Nanobody design against a PemK-like protein from Actinomycetes

Target, the PemK-like protein: MSTAEPLAQGSIVWVEFDSRQEQGGRRPAVIVAGDDYLEVVNTRLIVVPVTSVDRGWPSRVEVTGGDLGQPSWAMTEQIRTVSRSRVVDRAGSVDAVTLRQIRTWVRDFLDRAIR

Starting nanobody (numbered sequentially, like the target, with no antibody scheme): EVQLQASGGGLVQAGGSLRLSCAASGRTSSIRLMAWFRQAPGKEREFVTAISRNGVWTSYTDSVKGRFTISRDNAKNTVYLEMNSLKPEDTAVYYCATANSFLGSVSELEGTVDYWGQGTQVTVSS

Modelled complex:
């Protein structure tokens, strides 16, 4: 394959964590960075990690769409940046409903100032 | 501190409908979840439904799915519970509740409620 599809907001990527000697630190994540960020910032991604553990927390958005192969939840409270060099695989993209829900939670965390 | 005023209860025939409302006042900006619980005579209080402040997440206990709908009006700091196809077993005092945290499951929600309303009686006759 000479050209992979460009990464975009909503793409699911597998990211290899360096958790100080943790084996199998690979975890899926959903890209939440928008296209302007992705075009300008070519070394990093802004993501929310994905877990297969259903804790039933309101901030954990069930992932629909993509190719994860099992029930999964985006941990919107754990937004972070990762180096693009740690992306080891791709699993399609979340559908539009999932992306809107993820974006709403992330914006809520960033926008709401309370005591 | 938050004050919650629930209203809209009453007596209704089986198969009928009611709409409950719960208005929040005071320091409402800290509210993350709003929920309804109910307590039938001689029973433990039970979770009915909840909605996140941003409206993205809702949850319903199985016995009310498809019949009850929770909604919110953030401009008025009010949640609503539309109850349709009511059954005698829905008879209870309905309490609205708020929580300042969203980092718990529904099964843990009652223990993490920060404020409770006084409740409104719903009676469904057969």
């Amino acid at each position: 394959m000479s050209t992979a599809e460009p990464l975009a907001q909503g793409s699911i990527v597998w990211v290899e964590f360096d958790s100080r000697q943790e084996q199998g630190g690979r975890r899926p994540a959903v890209i939440v960075a928008g296209d302007d960020y992705l075009e300008v910032v070519n070394t990093r991604l802004i993501v929310v990690p994905v877990t297969s553990v259903d804790r039933g927390w309101p901030s954990r958005v069930e992932v629909t769409g993509g190719d994860l192969g099992q029930p999964s939840w985006a941990m919107t409270e754990q937004i972070r940046t990762v180096s693009r060099s740690r992306v080891v695989d791709r699993a399609g993209s979340v559908d539009a409903v999932t992306l809107r829900q993820i974006r709403t939670w992330v914006r809520d965390f960033l926008d709401r100032a309370i005591r | 501190e938050v004050q919650l005023q629930a209203s809209g209860g009453g007596l209704v025939q089986a198969g009928g409908s009611l709409r409950l409302s719960c208005a929040a006042s005071g320091r409402t900006s800290s509210i993350r979840l709003m929920a309804w619980f109910r307590q039938a005579p001689g029973k433990e209080r039970e979770f009915v439904t909840a909605i996140s402040r941003n409206g993205v997440w809702t949850s319903y206990t199985d016995s009310v799915k498809g019949r009850f709908t929770i909604s919110r009006d953030n401009a008025k700091n009010t949640v609503y519970l539309e109850m349709n196809s009511l059954k005698p077993e829905d008879t209870a005092v309905y309490y609205c509740a708020t929580a300042n945290s969203f980092l718990g499951s529904v099964s843990e929600l009652e223990g993490t409620v920060d404020y409770w309303g006084q409740g409104t009686q719903v009676t469904v006759s057969s």

All structures and effects here are computational, so each verdict rests on a prediction and none on an experiment.

The first mutant carries Arg32→Ile in the binder's CDR1, and computed binding goes up relative to the starting design. Arg32 rests against target Ile114, whereas the isoleucine only brushes target Arg112. Binder Phe102 also loses its packing against target Trp105, so added contact does not account for the gain. Charge is a plausible explanation: this end of the target carries Arg112 and Arg115, which already have binder Arg53 and Arg27 nearby, and removing a positive charge may ease the repulsion. This mutant becomes the template, the best design so far, on which subsequent mutations are made and against which they are judged.

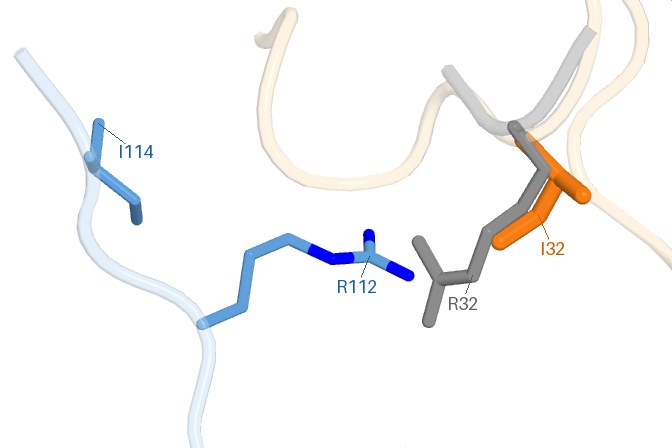
Binder Arg32→Ile with target Arg112 and Ile114, showing the old side chain in gray, the new one in orange and target residues in blue. Throughout, dashed lines are the polar contacts of just the one model drawn; the text follows the consensus of the predictions, so the two can differ.

Val56→Gly, in CDR2, is predicted to destabilize the complex severely. In the template, the valine lies against Gln101, Thr104 and Trp105 on a target helix, and the glycine mutant cannot be placed on the target with confidence. Glycine removes the branched hydrocarbon that covers this patch and also loosens the backbone, either of which could be costly. The template keeps Val56.

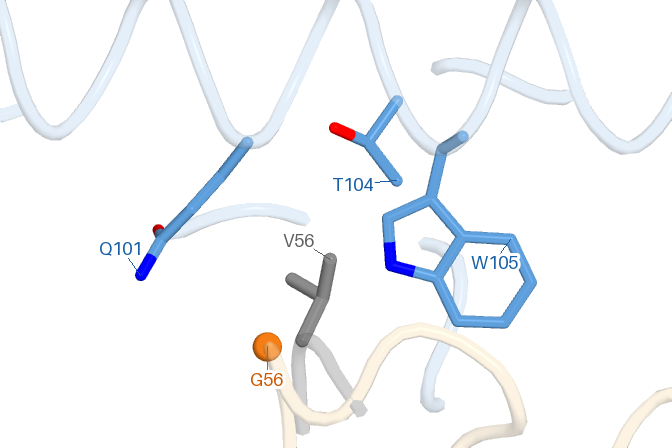
Binder Val56→Gly with target Gln101, Thr104 and Trp105.

With Gly104→Trp in CDR3, the binder underperforms in silico. The glycine sits at the edge of contact with the target loop formed by Gly56, Trp57 and Pro58. No reliable pose emerges for the mutant, so any explanation is an inference, but a full indole ring may be more than the space beside that loop can hold. The mutation is dropped.

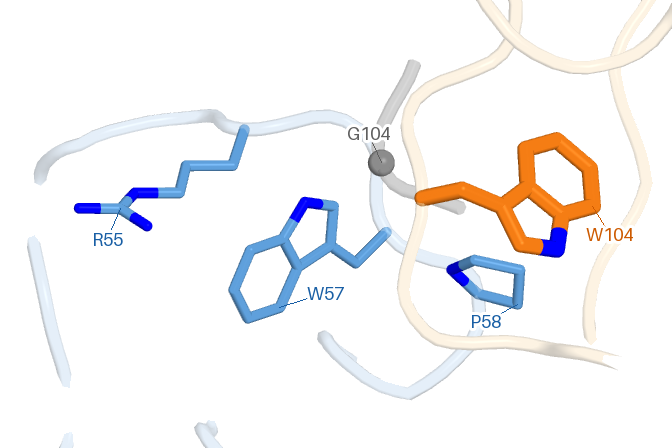
Binder Gly104→Trp with target Arg55, Trp57 and Pro58.

Leu33→Thr, in CDR1, lowers computed binding. The leucine makes a nonpolar contact with the ring of target Pro58, while the position of the threonine mutant on the target is uncertain. Threonine is shorter and carries a hydroxyl, so it probably reaches the proline less well and offers a polar group to a surface that has no use for one. Leu33 stays.

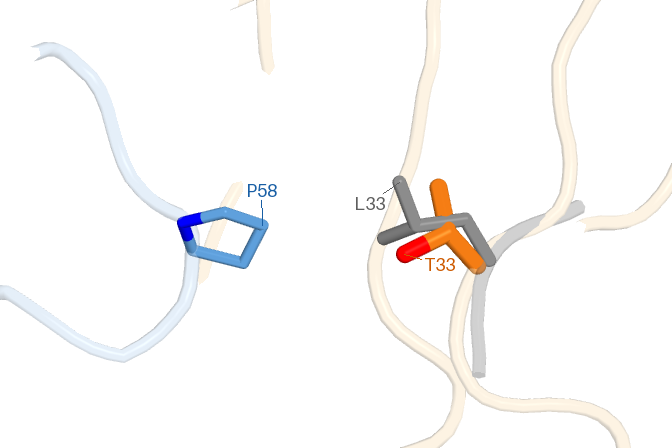
Binder Leu33→Thr with target Pro58.

Ser52→Arg, in CDR2, is predicted to be very harmful. The small serine fits against target Trp105, and with arginine in its place the prediction no longer settles on a dependable arrangement. Arginine can stack on tryptophan or pair with an acid such as target Asp108, but only if it has room and approaches from a suitable direction. The likely reading is that CDR2 sits too close to the helix here for so long a side chain, and the serine is retained.

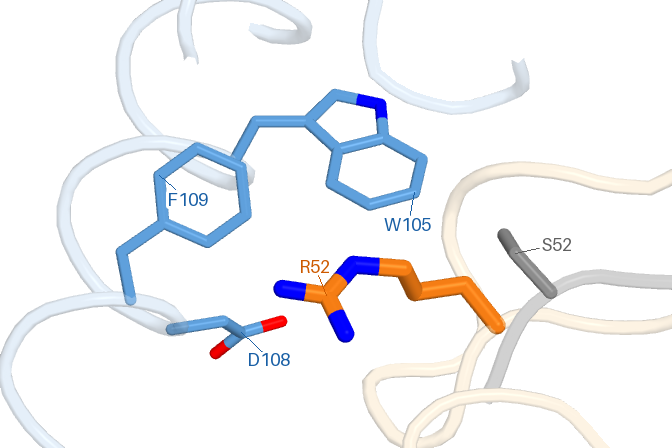
Binder Ser52→Arg with target Trp105, Asp108 and Phe109.

The double mutant Leu33→Phe/Trp57→Val, spanning CDR1 and CDR2, falls far below the template in silico. Both original binder residues press on target Pro58, and the mutant has no trustworthy pose to compare with them. Proline rings pair well with aromatic faces, so losing the binder's Trp57 may take away a useful contact, while the stiffer, bulkier phenylalanine may not fit where the leucine does. The loss cannot be assigned to either mutation alone, and neither is kept.

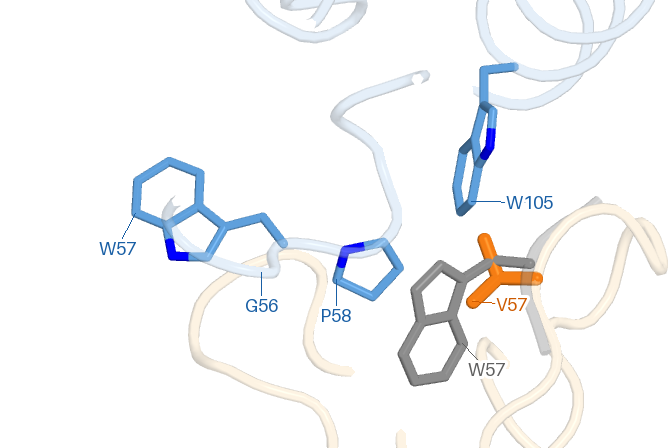
Binder Trp57→Val, from the double mutant, with target Gly56, Trp57, Pro58 and Trp105.

For Asn54→Trp in CDR2, computed binding goes down sharply. The asparagine nestles against target Thr104 and Trp105, alongside binder Val56. How the tryptophan mutant would dock is unresolved. Its ring may crowd the helix, or the CDR2 turn may depend on asparagine, which adopts backbone angles that most other residues find difficult. The template is unchanged.

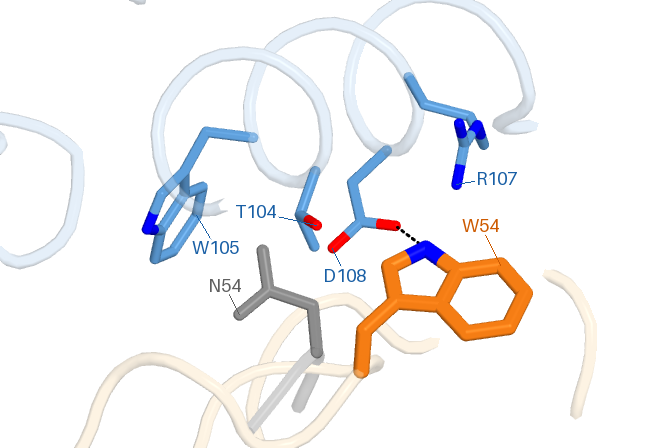
Binder Asn54→Trp with target Thr104, Trp105, Arg107 and Asp108.

Ser30→Met, in CDR1, is predicted to be harmless, with no clear benefit either. The serine grazes target Arg112, and the longer methionine grazes both Arg112 and Ile114 without packing firmly on them. This looks like a rim position, where a flexible side chain can remain largely in solvent and extra reach adds little. The template keeps its serine.

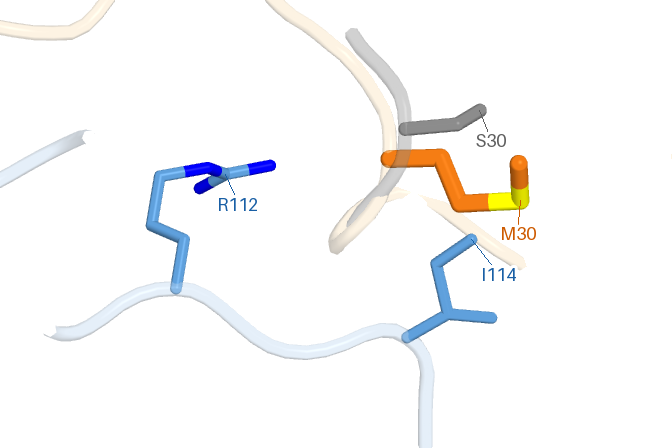
Binder Ser30→Met with target Arg112 and Ile114.

Asn54→Ser is predicted to destabilize the complex strongly. The asparagine's fit against target Thr104 and Trp105 gives way to a model too uncertain to read for contacts. Since a small polar residue fares badly here, as the large aromatic one does, crowding cannot be the whole explanation. The position seems to need something particular to asparagine, perhaps the size and shape of its amide or its support of the turn. Asn54 remains in place.

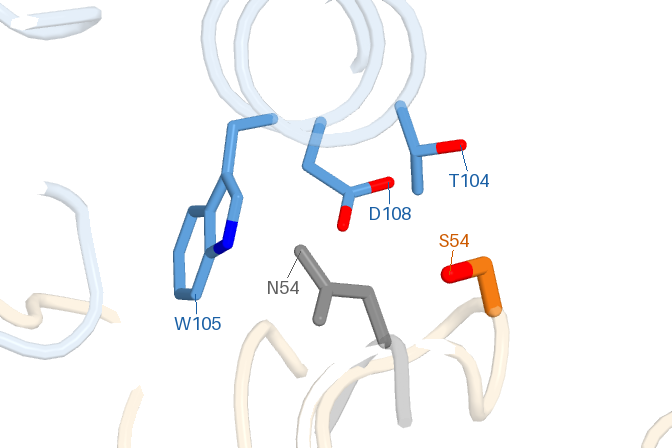
Binder Asn54→Ser with target Thr104, Trp105 and Asp108.

Val56→Ser brings a large drop in computed binding. The valine's contacts with target Gln101, Thr104 and Trp105 have no dependable counterpart, because the mutant's placement is in doubt. Serine is less flexible than glycine yet also does poorly, which points to the missing methyl groups as the shared cause. Although the target's glutamine and threonine are polar, their carbon atoms and the tryptophan ring apparently form a patch that favors a nonpolar partner. The valine is kept.

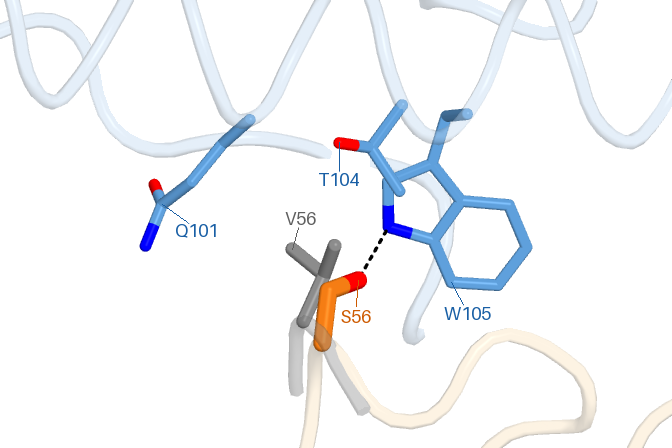
Binder Val56→Ser with target Gln101, Thr104 and Trp105.

Phe102→His/Ser105→Thr, both in CDR3, leaves computed binding about where it was. In the template, Phe102 lies on target Pro58 and Ser59. The histidine packs against target Ser59, Trp105 and Phe109, and its backbone forms a hydrogen bond with the backbone of Ser59. Binder Ser105 lightly touches target Arg55 and Trp57, and the threonine adds only a glancing contact with target Gly56. Elsewhere, binder Leu103 gains packing on target Trp57, while binder Arg53 loses it on target Arg112. The new contacts may be offset by the cost of burying a polar imidazole, but the separate effects of the mutations are unknown. The pair is not carried forward.

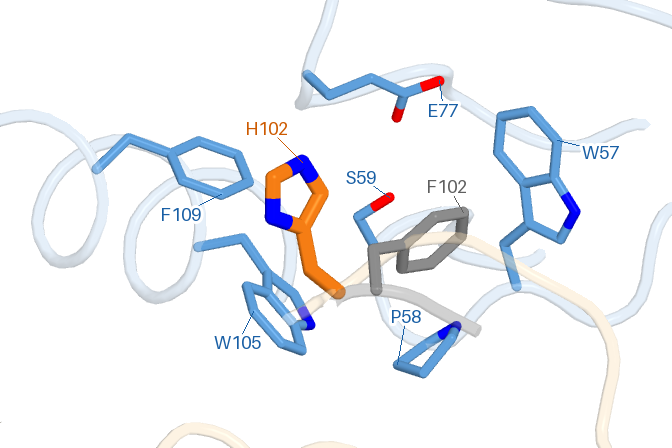
Binder Phe102→His, from the double mutant, with target Trp57, Pro58, Ser59, Glu77, Trp105 and Phe109.

The mutant Leu33→Gly/Asn54→Gly underperforms by a wide margin in silico. It strips away the leucine that meets target Pro58 and the asparagine that meets target Thr104 and Trp105, and no credible docking results. Glycine accommodates unusual turns well, yet it cannot replace the surface of either side chain. The result agrees with the single mutants at both positions, though it does not show how the loss divides between them. Both mutations are discarded.

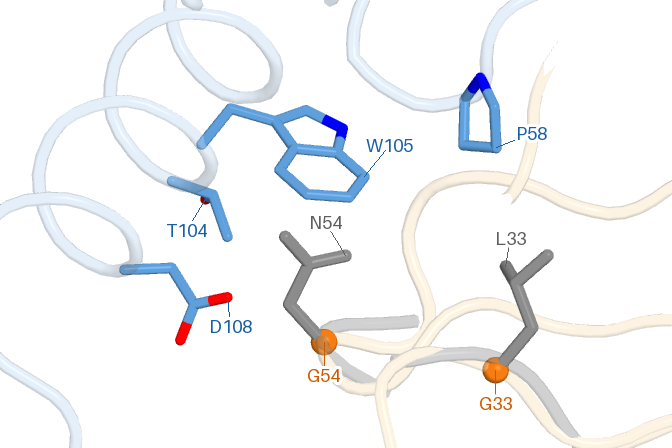
Binder Leu33→Gly/Asn54→Gly, laid onto the template's pose, with target Pro58, Thr104, Trp105 and Asp108.

Thr112→Asn, late in the binder's CDR3, is predicted to be neutral. Neither the threonine nor the asparagine makes consistent contact with the target. Exchanging small polar residues away from the interface would be expected to matter mainly if it disturbed the loop, and there is no sign of that. The template stays as it is.

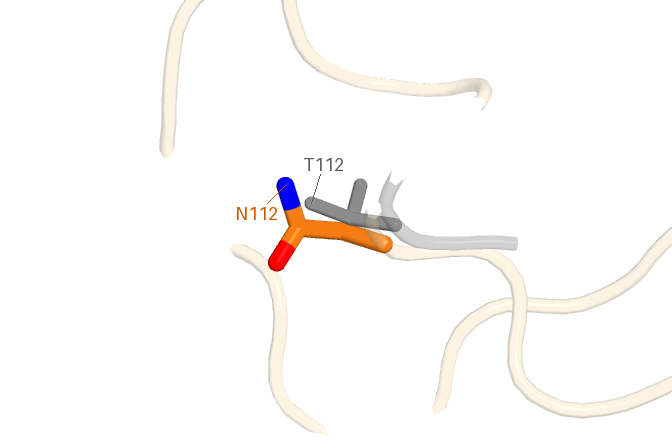
Binder Thr112→Asn, with no target residue close enough to be drawn.

Phe102→Pro, in CDR3, is predicted to stabilize the complex greatly. Where the phenylalanine packs against target Pro58 and Ser59, the proline keeps those contacts and also meets target Trp105 and Phe109. Its backbone hydrogen bonds to Ser59, including to that residue's main chain. Proline has no amide hydrogen, so its carbonyl must be the acceptor. Around it, binder Ile32 now packs on target Trp105 and Arg112, and binder Leu103 on target Trp57, while binder Arg53 loses its packing on Arg112.

The histidine double mutant makes many of the same contacts with no net gain, so those contacts are probably not sufficient. Proline is compact, nonpolar and rigid, and it may both let the binder seat more closely and hold CDR3 in the shape that presents the carbonyl to Ser59. This mutant becomes the template.

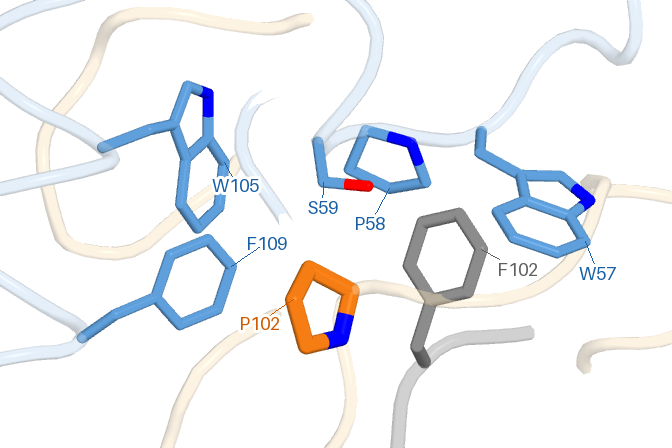
Binder Phe102→Pro with target Trp57, Pro58, Ser59, Trp105 and Phe109.

With Ala99→Val/Gly104→Val in CDR3, computed binding goes up. Position 99 has no regular contact with the target before or after, and the valine at 104 only skims target Gly56, Trp57 and Pro58, as the glycine does. The contacts at these positions therefore do not explain the improvement. Branched side chains might steady the loop, but neither mutation can be credited on its own. The result does show that position 104 need not be glycine, at least alongside Pro102, which fits the idea that tryptophan is simply too large. Both mutations are kept.

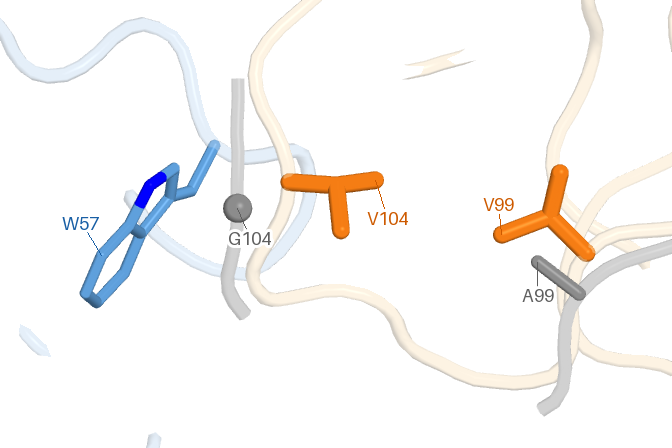
Binder Ala99→Val/Gly104→Val with target Trp57.

The best design overall is Arg32→Ile/Ala99→Val/Phe102→Pro/Gly104→Val. It far outperforms the starting nanobody in silico, although confidence in its modelled interface is only moderate.

Its sequence is: EVQLQASGGGLVQAGGSLRLSCAASGRTSSIILMAWFRQAPGKEREFVTAISRNGVWTSYTDSVKGRFTISRDNAKNTVYLEMNSLKPEDTAVYYCATVNSPLVSVSELEGTVDYWGQGTQVTVSS

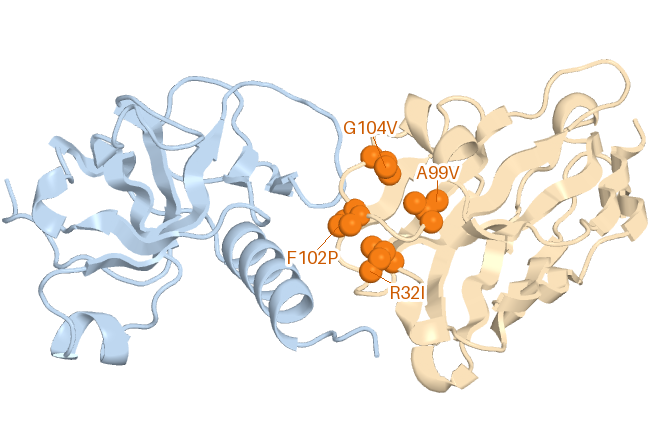
The whole final complex, with the target in pale blue, the binder in pale orange and the side chains that differ from the start as orange spheres.

The predictions favor a binder that covers both the target helix around Trp105 and the target loop from Trp57 to Ser59. On the helix, they favor a small residue at binder position 52, asparagine at 54 and a branched nonpolar residue at 56, together covering target Gln101, Thr104 and Trp105. Binder Ile32 also leans on Trp105 and is preferred to arginine. On the loop, binder Leu33 and Trp57 meet target Pro58, and binder Leu103 meets target Trp57 and Glu77, although binder Trp57 is changed only as part of a pair and Leu103 is untested. Proline at binder position 102 links the two regions, hydrogen bonding through its backbone to target Ser59 while packing on target Trp105 and Phe109, and it gives the largest predicted gain. Valines at binder positions 99 and 104 are favored as a pair.

The predictions argue against shortening binder Leu33 or Val56, replacing Asn54, or putting very large side chains at binder positions 52 and 104. The substitutions tried at binder positions 30 and 112 make little difference. Positive charge near target Arg112 and Arg115 is probably best avoided. In the best design, binder Ser29 makes a backbone hydrogen bond to target Arg112, but binder Arg53 still sits close to that like charge, and whether a neutral residue would do better there is untested.